Client: The target is an L,D-TPase catalytic domain-containing protein from Alphaproteobacteria, possibly just one domain of it. What chemical problem does the site pose?

Consultant: It mixes exposed aromatic rings and prolines with charged side chains, many of them arginines, so a binder has to cover greasy surface while accommodating the charges beside it. Every structure and binding effect we discuss is computed, not measured in a laboratory.

Client: Here is the target: MTVTRRHFLASAAAAVFAAPAAAQTAEQRVVQIPYEWLPTDVELAAATQPGVIHVDLANTWLYWITGPQAARRYKIAVGAAGRNFRGQATIRRKAEWPSWTPTASMIRAEPHIYAQSAGGLPGGHPRNPLGARALYLYQGNRDTLYRIHGTPQPWTMGRSFSSGCIRMINEHMIDLYDRVPIGTRVVVG

And the starting binder, a 66-residue helical miniprotein: MSKKEIVKKELKKEKLFEDFSEKLLDLFVTFMFIDYIESQKDPEKPIEPEDVVKFAKDVMEEWKKQ

Structure prediction before any mutation:
């Protein structure tokens, strides 16, 4: 039998990430994502314009459309009900390892968490919540303030809890980021 | 004791977090504060440790269902 992509990826995932499961640390098990959440090429039921990002808020999936009926699918976290952007936008800015600064209101609310970060955290800092990459959503010249960005922490993937930004595990965000040019349309629904 | 240390101490009592190293738990709790504050409509509202504990337990319970 020819090794399928799914069969090979299951074997490669075990070989790439850790020794056999019995040797895997407790910490490694705590951060391991479900196999179904790995970025995956999928077939679409209907023809869709390639080169567009489709965000499915209800099911917490993001699709990068790669062909008329083909996409690459990513697991995401989204905002709470009523806090998400919906509609169309364009990616007008991309950033690798973006810096992050808490808002003045965040600092006032919880100085013990934010005061050391009042001048901002550089990209790559362990406490920086933006992770490895960010894609910035615009409508015309207006910055919507909505972002698709990374995170080093997997535990909120599939949840609808944030103020509206779309989060992706860093490795998945890097994969998407490298495919998506400035000017890409984003449809959020 | 800081709110963060209170939350860490409470989570250490839970079987749900028994596999976390101290370093991983510290990072987890830091992000739970950030995420909880972001989820609130008024980010200036002072945060109670018990609310962050509840939020963190809900996140991990959902995570373990995966």
């Amino acid at each position: 039998m020819t090794v399928t992509r799914r069969h090979f990826l299951a074997s490669a995932a075990a070989a790439v990430f850790a020794a056999p499961a019995a040797a895997q640390t407790a910490e490694q098990r705590v951060v391991q994502i479900p196999y179904e959440w790995l970025p995956t090429d999928v077939e679409l039921a209907a023809a869709t314009q390639p080169g567009v990002i489709h965000v499915d808020l209800a099911n917490t999936w993001l699709y990068w459309i790669t062909g008329p009926q083909a996409a690459r699918r990513y697991k995401i976290a989204v905002g709470a009900a009523g806090r998400n952007f919906r509609g169309q936008a364009t990616i007008r800015r991309k950033a690798e390892w973006p810096s992050w600064t808490p808002t003045a209101s965040m600092i006032r609310a919880e100085p013990h968490i934010y005061a050391q970060s009042a001048g901002g955290l550089p990209g790559g800092h362990p406490r920086n919540p933006l992770g490895a990459r960010a894609l910035y959503l615009y409508q015309g010249n207006r910055d919507t303030l909505y972002r698709i960005h990374g995170t080093p922490q997997p535990w909120t993937m599939g949840r609808s809890f944030s103020s509206g930004c779309i989060r992706m595990i860093n490795e998945h965000m890097i994969d998407l980021y490298d495919r998506v040019p400035i000017g890409t349309r984003v449809v959020v629904g | 004791m800081s709110k963060k240390e209170i939350v860490k101490k409470e989570l250490k009592k839970e079987k749900l977090f028994e596999d976390f190293s101290e370093k991983l738990l510290d990072l987890f709790v830091t992000f739970m504060f950030i995420d909880y504050i972001e989820s609130q409509k008024d980010p200036e509202k002072p945060i109670e440790p018990e609310d962050v504990v509840k939020f963190a337990k809900d996140v991990m319970e959902e995570w373990k269902k995966q």

Each round makes a swap in the current lead, the best design so far. Does the F20L variant bind less well than the starting design?

Consultant: Yes, far less well, by prediction. The binder's loop residue Phe20 rests against the target's Val30 and Trp155, while leucine finds no lasting contact. It probably lacks the reach and flat face for that patch. We keep Phe20.

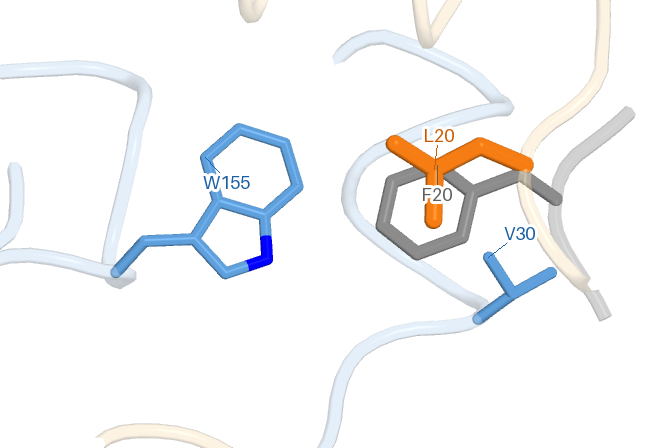
F20L near the target's Val30 and Trp155, with the old side chain gray, the new one orange and target residues blue. Dashes in these pictures mark polar contacts in a single prediction; the text follows the consensus of the predictions, so the two can differ.

Client: What happens to binding when the binder carries F33R?

Consultant: It probably deteriorates sharply. Phe33, in the binder's second helix, only grazes the target's Tyr114, yet with arginine the complex cannot be modelled reliably. So light a contact doesn't explain the loss. Phe33 stays.

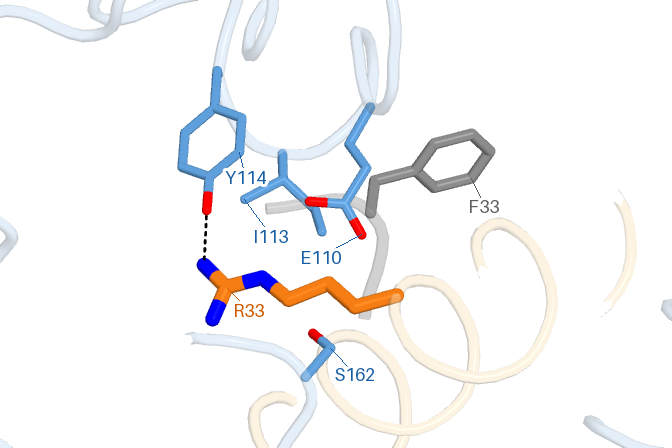
F33R with the target's Glu110, Ile113, Tyr114 and Ser162.

Client: True or false: F31M would boost affinity.

Consultant: False; predicted affinity goes down. Phe31, in the same binder helix, nestles among the target's Arg127, Asn128, Pro129, Pro152 and Gln153. Methionine keeps only Pro129, suggesting that a flexible chain cannot replace the broad ring. We keep Phe31.

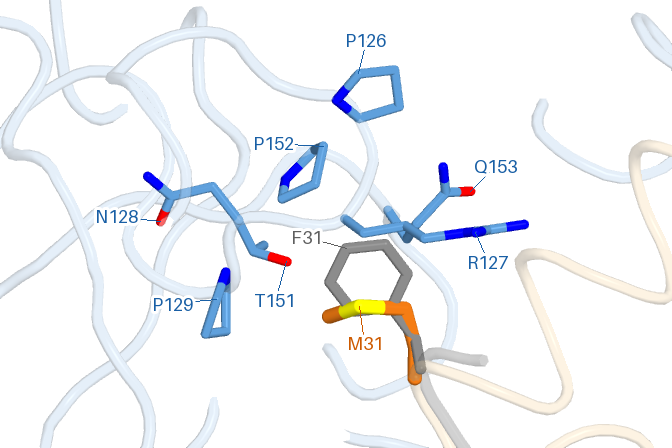
F31M amid the target's Pro126 to Pro129 and Thr151 to Gln153.

Client: Rate E38L as positive, negative or null for affinity.

Consultant: Strongly negative, most likely. Glu38, further along that helix, forms a salt bridge with the target's Arg167 and hydrogen bonds to its Ser163 and, through backbone, Arg83. Leucine has no charge or side-chain hydrogen bonding to offer, which may be why no dependable complex emerges. Glu38 stays.

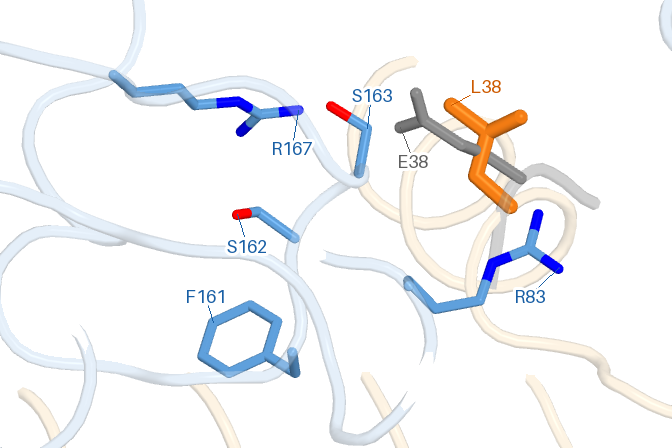
E38L beside the target's Arg83, Phe161, Ser162, Ser163 and Arg167.

Client: Is it true that W63F would leave binding unaffected?

Consultant: No, binding is predicted to rise. Trp63, in the binder's third helix, hydrogen bonds to the backbone of the target's Val30 and touches its Val31, Gln32, Ile33, Pro154 and Trp155. Phenylalanine gives up that bond and settles against the target's Ile33, Trp37 and Trp155. The smaller ring may let the binder seat better: its Asp19 gains a salt bridge to the target's Arg29, and its Leu27 reaches the target's Pro126. This becomes the current lead.

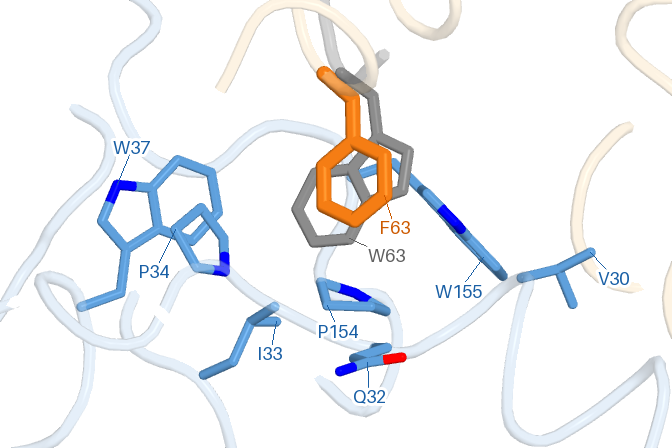
W63F among the target's Val30, Gln32, Ile33, Pro34, Trp37, Pro154 and Trp155.

Client: Is the interaction likely to be reinforced by P46N?

Consultant: No, it is likely left as is. Pro46, in a binder loop, merely brushes the target's Glu110, and asparagine holds no consistent contact. Gains and losses elsewhere seem to cancel. The current lead keeps Pro46.

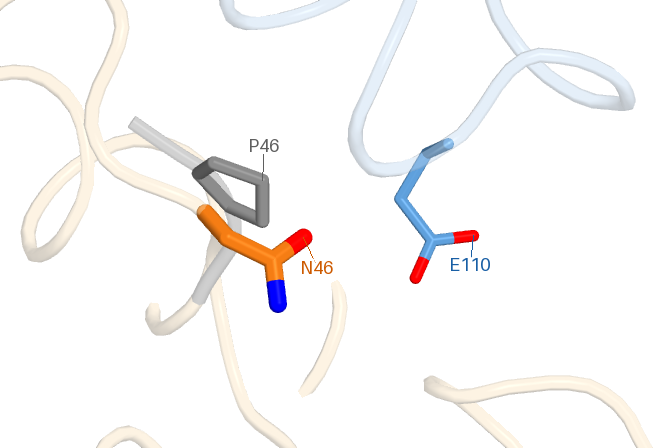
P46N near the target's Glu110.

Client: Does the I34F variant bind less well than the current lead?

Consultant: No, it is predicted to bind better. Ile34, in the binder's second helix, touches the target's Tyr114. Phenylalanine reaches the target's Trp100, Met106, Pro129 and Arg167, with a backbone hydrogen bond to Tyr114. The ring appears to fill a largely hydrophobic hollow that isoleucine leaves partly empty. I34F joins W63F in the current lead.

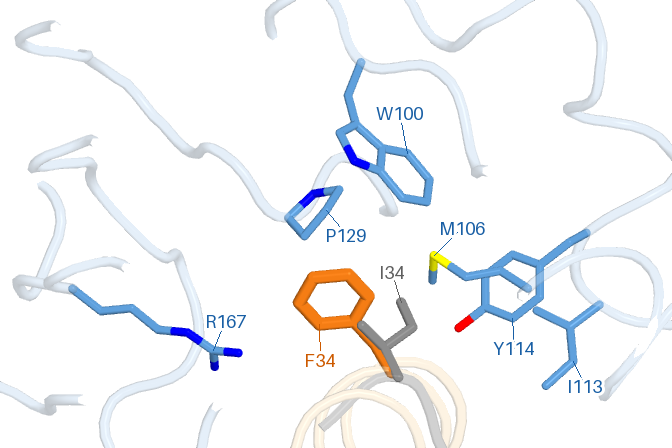
I34F among the target's Trp100, Met106, Ile113, Tyr114, Pro129 and Arg167.

Client: What happens to binding with K4F?

Consultant: It probably stays level. Lys4, in the binder's first helix, lies against the target's Ile113. Phenylalanine adds the target's His112 and a backbone hydrogen bond to Glu110, but the binder's Lys3 and Ile37 lose contacts, perhaps offsetting that. Lys4 stays.

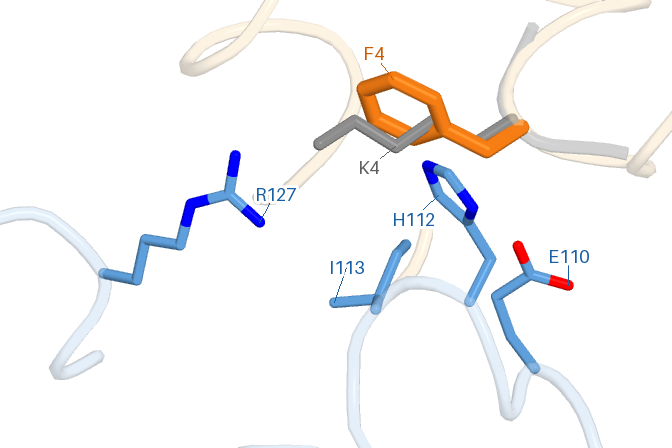
K4F with the target's Glu110, His112, Ile113 and Arg127.

Client: True or false: D35E would raise affinity.

Consultant: False; modelled affinity falls. Asp35, in the binder's second helix, touches the target's Phe161 and forms a salt bridge with its Arg167. Glutamate keeps both and presses against Arg167, while the binder's Ile47 loses the target's Ala109. The extra methylene may nudge the binder out of position. We keep Asp35.

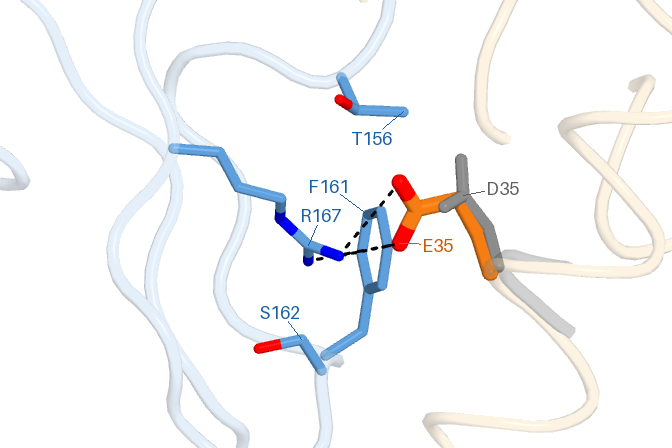
D35E beside the target's Thr156, Phe161, Ser162 and Arg167.

Client: How would you rate D35M: positive, negative or null?

Consultant: Very negative, most likely. Methionine cannot reproduce the salt bridge from the binder's Asp35 to the target's Arg167, and the prediction settles on no trustworthy arrangement. Together with the glutamate result, this suggests the position needs both negative charge and a short side chain. Asp35 stays.

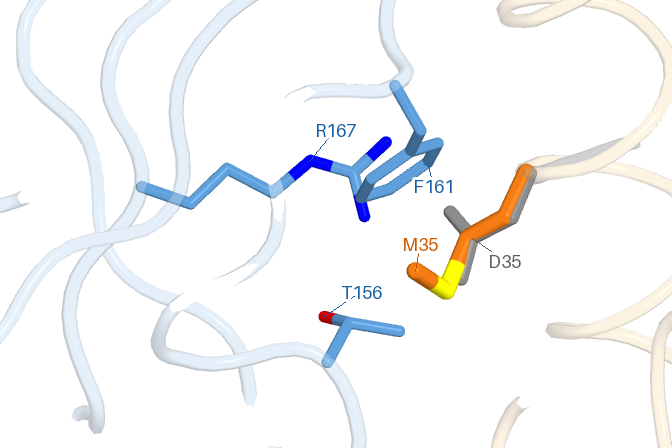
D35M, laid onto the earlier design's pose, with the target's Thr156, Phe161 and Arg167.

Client: Would V59L leave binding unaffected?

Consultant: No, predicted binding drops steeply. Val59, in the binder's third helix, fits against the target's Trp155, Thr156 and Arg159. Leucine loses Thr156, and the backbone-to-backbone hydrogen bond between the binder's Glu38 and the target's Ser163 disappears. The longer side chain may wedge the partners apart. We keep Val59.

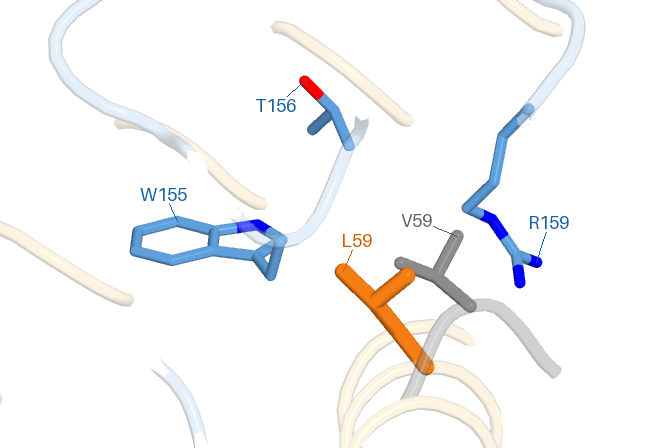
V59L against the target's Trp155, Thr156 and Arg159.

Client: Is Q66L likely to reinforce the interaction?

Consultant: No, it likely undermines it. Gln66, the binder's last residue, lies against the target's Pro34 and Trp37, and so does leucine. The contacts don't account for the decline. Gln66 stays.

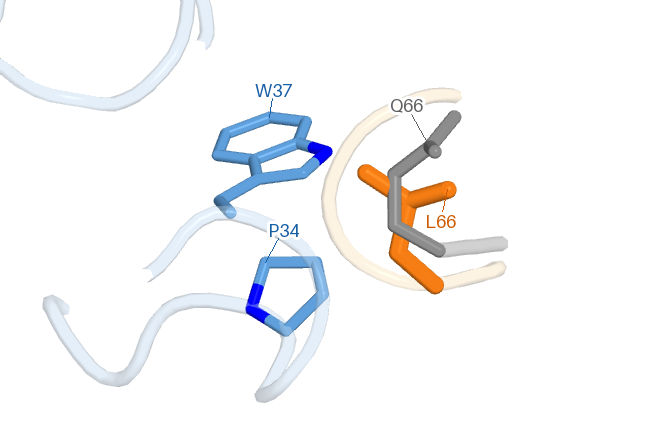
Q66L next to the target's Pro34 and Trp37.

Client: Does the F31L variant bind less well than the current lead?

Consultant: Yes, much less well, in the prediction. Leucine keeps the target's Gln153 but loses the hold that the binder's Phe31 has on Arg127, Asn128, Pro129 and Pro152. The binder's Glu38 also loses its backbone bond to the target's Ser163. As with methionine, being hydrophobic seems insufficient without a ring spanning both target loops. Phe31 remains.

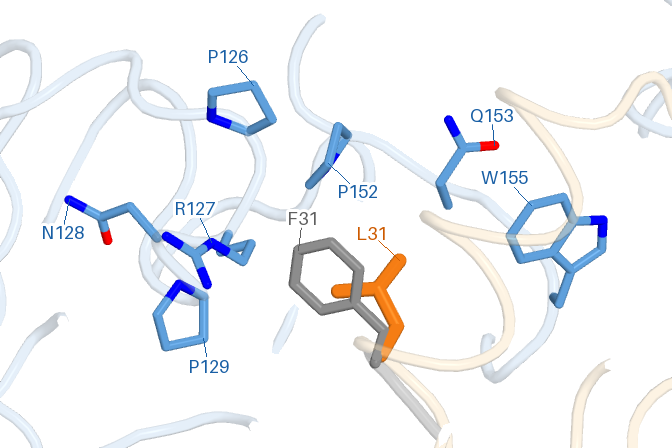
F31L amid the target's Pro126 to Pro129, Pro152, Gln153 and Trp155.

Client: What happens to binding when the binder carries F63H?

Consultant: It probably deteriorates a great deal. Histidine keeps the target's Trp155 and hydrogen bonds to the backbone of its Gln32, but loses Ile33 and Trp37, both covered by the binder's Phe63. Tryptophan and histidine each make a hydrogen bond here and each trail phenylalanine, so nonpolar fit seems to matter more. We keep Phe63.

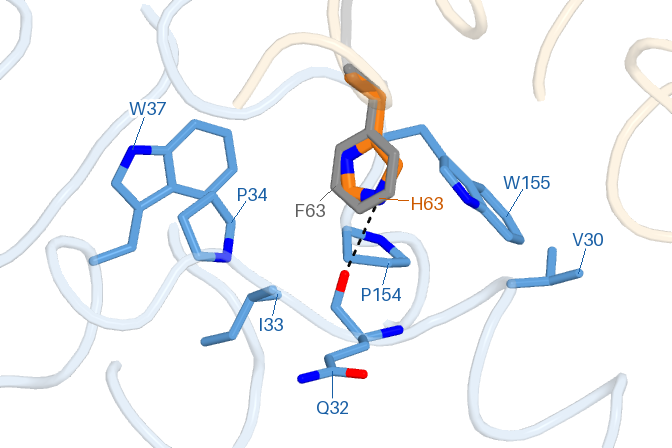
F63H among the target's Val30, Gln32, Ile33, Pro34, Trp37, Pro154 and Trp155.

Client: True or false: T30V would boost affinity.

Consultant: True, predicted affinity goes up. Thr30, in the binder's second helix, leans on the target's Arg127, and valine does likewise. No new contact explains the gain, though replacing a hydroxyl with a methyl may suit the hydrocarbon stem of that arginine. T30V is carried into the current lead.

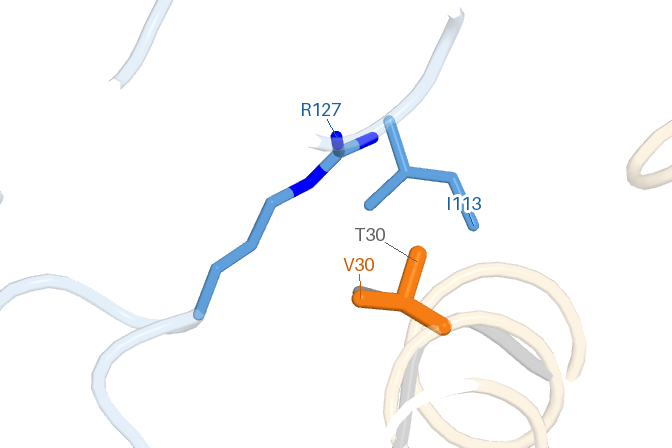
T30V beside the target's Ile113 and Arg127.

Client: Is S39W positive, negative or null for affinity?

Consultant: Negative, most likely. Ser39, late in the binder's second helix, touches the target's Phe161 and makes a backbone hydrogen bond to its Arg83. Tryptophan preserves both, but its bulk seems to disturb the neighbors. The binder's Ile37 loses the target's Tyr114, and its Glu38 loses Ser162 and the backbone bond to Ser163. Ser39 stays.

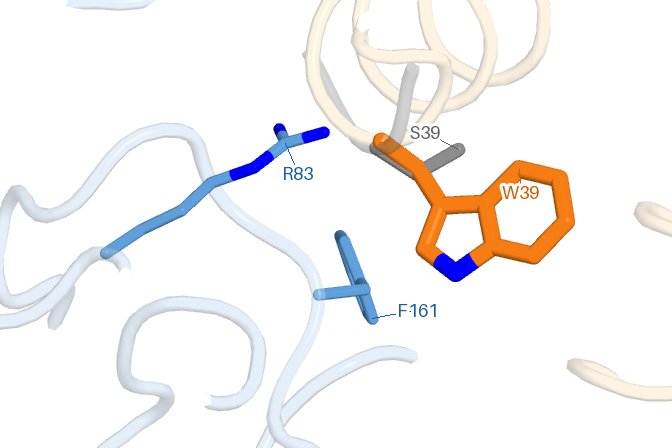
S39W with the target's Arg83 and Phe161.

Client: Is it true that D58L would leave binding unaffected?

Consultant: No, binding is expected to drop heavily. Asp58, in the binder's third helix, only skims the target's Arg159, yet leucine leaves the complex without a reliable placement. Lost charge attraction could contribute, but the contacts alone don't explain it. We keep Asp58.

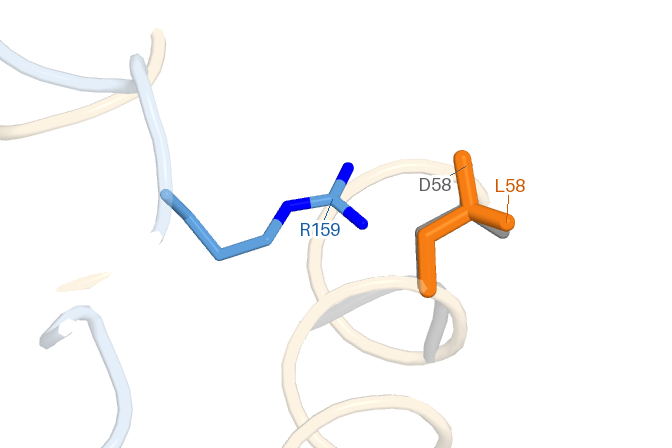
D58L near the target's Arg159.

Client: Is the interaction likely to be reinforced by V59Y?

Consultant: No, it is likely undermined severely. Tyrosine keeps the target's Trp155, Thr156 and Arg159, which the binder's Val59 touches, and adds Phe161. However, the binder loses Asp19's salt bridge to the target's Arg29 and Glu38's backbone bond to its Ser163. As with leucine, extra bulk here appears to cost contacts elsewhere. Val59 stays.

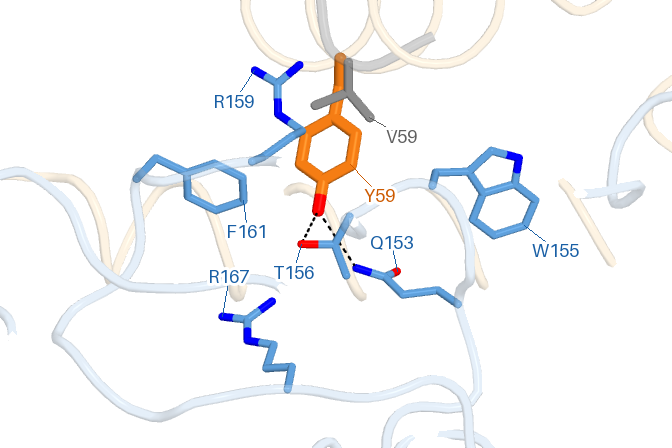
V59Y among the target's Gln153, Trp155, Thr156, Arg159, Phe161 and Arg167.

Client: Which design comes out best overall?

Consultant: The one combining W63F, I34F and T30V. It is predicted to bind far better than the starting design, with a confidently modelled interface.

Its sequence is: MSKKEIVKKELKKEKLFEDFSEKLLDLFVVFMFFDYIESQKDPEKPIEPEDVVKFAKDVMEEFKKQ

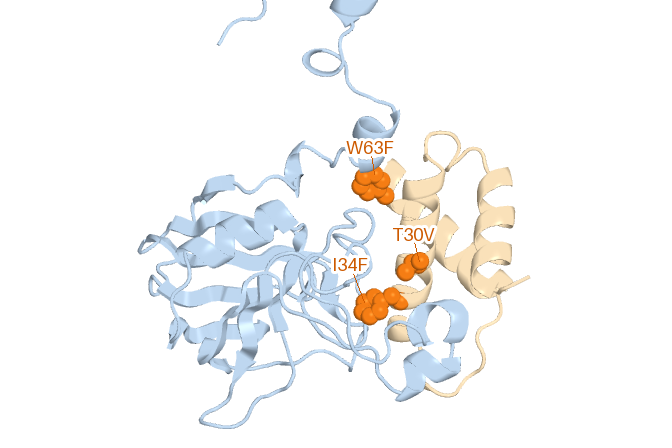
The whole final complex, with the target pale blue, the binder pale orange and side chains that differ from the start as orange spheres.

Client: So what does this target want from a binder?

Consultant: The predictions favor phenylalanine at the binder's main hydrophobic anchors. Phe20 and Phe63 flank the target's Trp155, Phe31 spans the loops bearing its Pro129 and Pro152, and Phe34 reaches its Trp100 and Met106. They also favor compact side chains at close quarters: the binder's Val30 against the target's Arg127, Val59 against its Trp155 and Thr156, and Ser39 beside its Phe161. The target's Arg167 appears to need acidic partners, the binder's short Asp35 and its Glu38, which also bonds to the target's Ser163.

On these predictions, avoid making those acids hydrophobic, lengthening Asp35, replacing the rings at binder positions 20 and 31 with aliphatic chains, putting a polar ring at 63, or adding bulk at 39 and 59. The swaps at binder positions 4 and 46 make little predicted difference, but Phe33, Asp58 and Gln66 are best retained even though their contacts don't show why.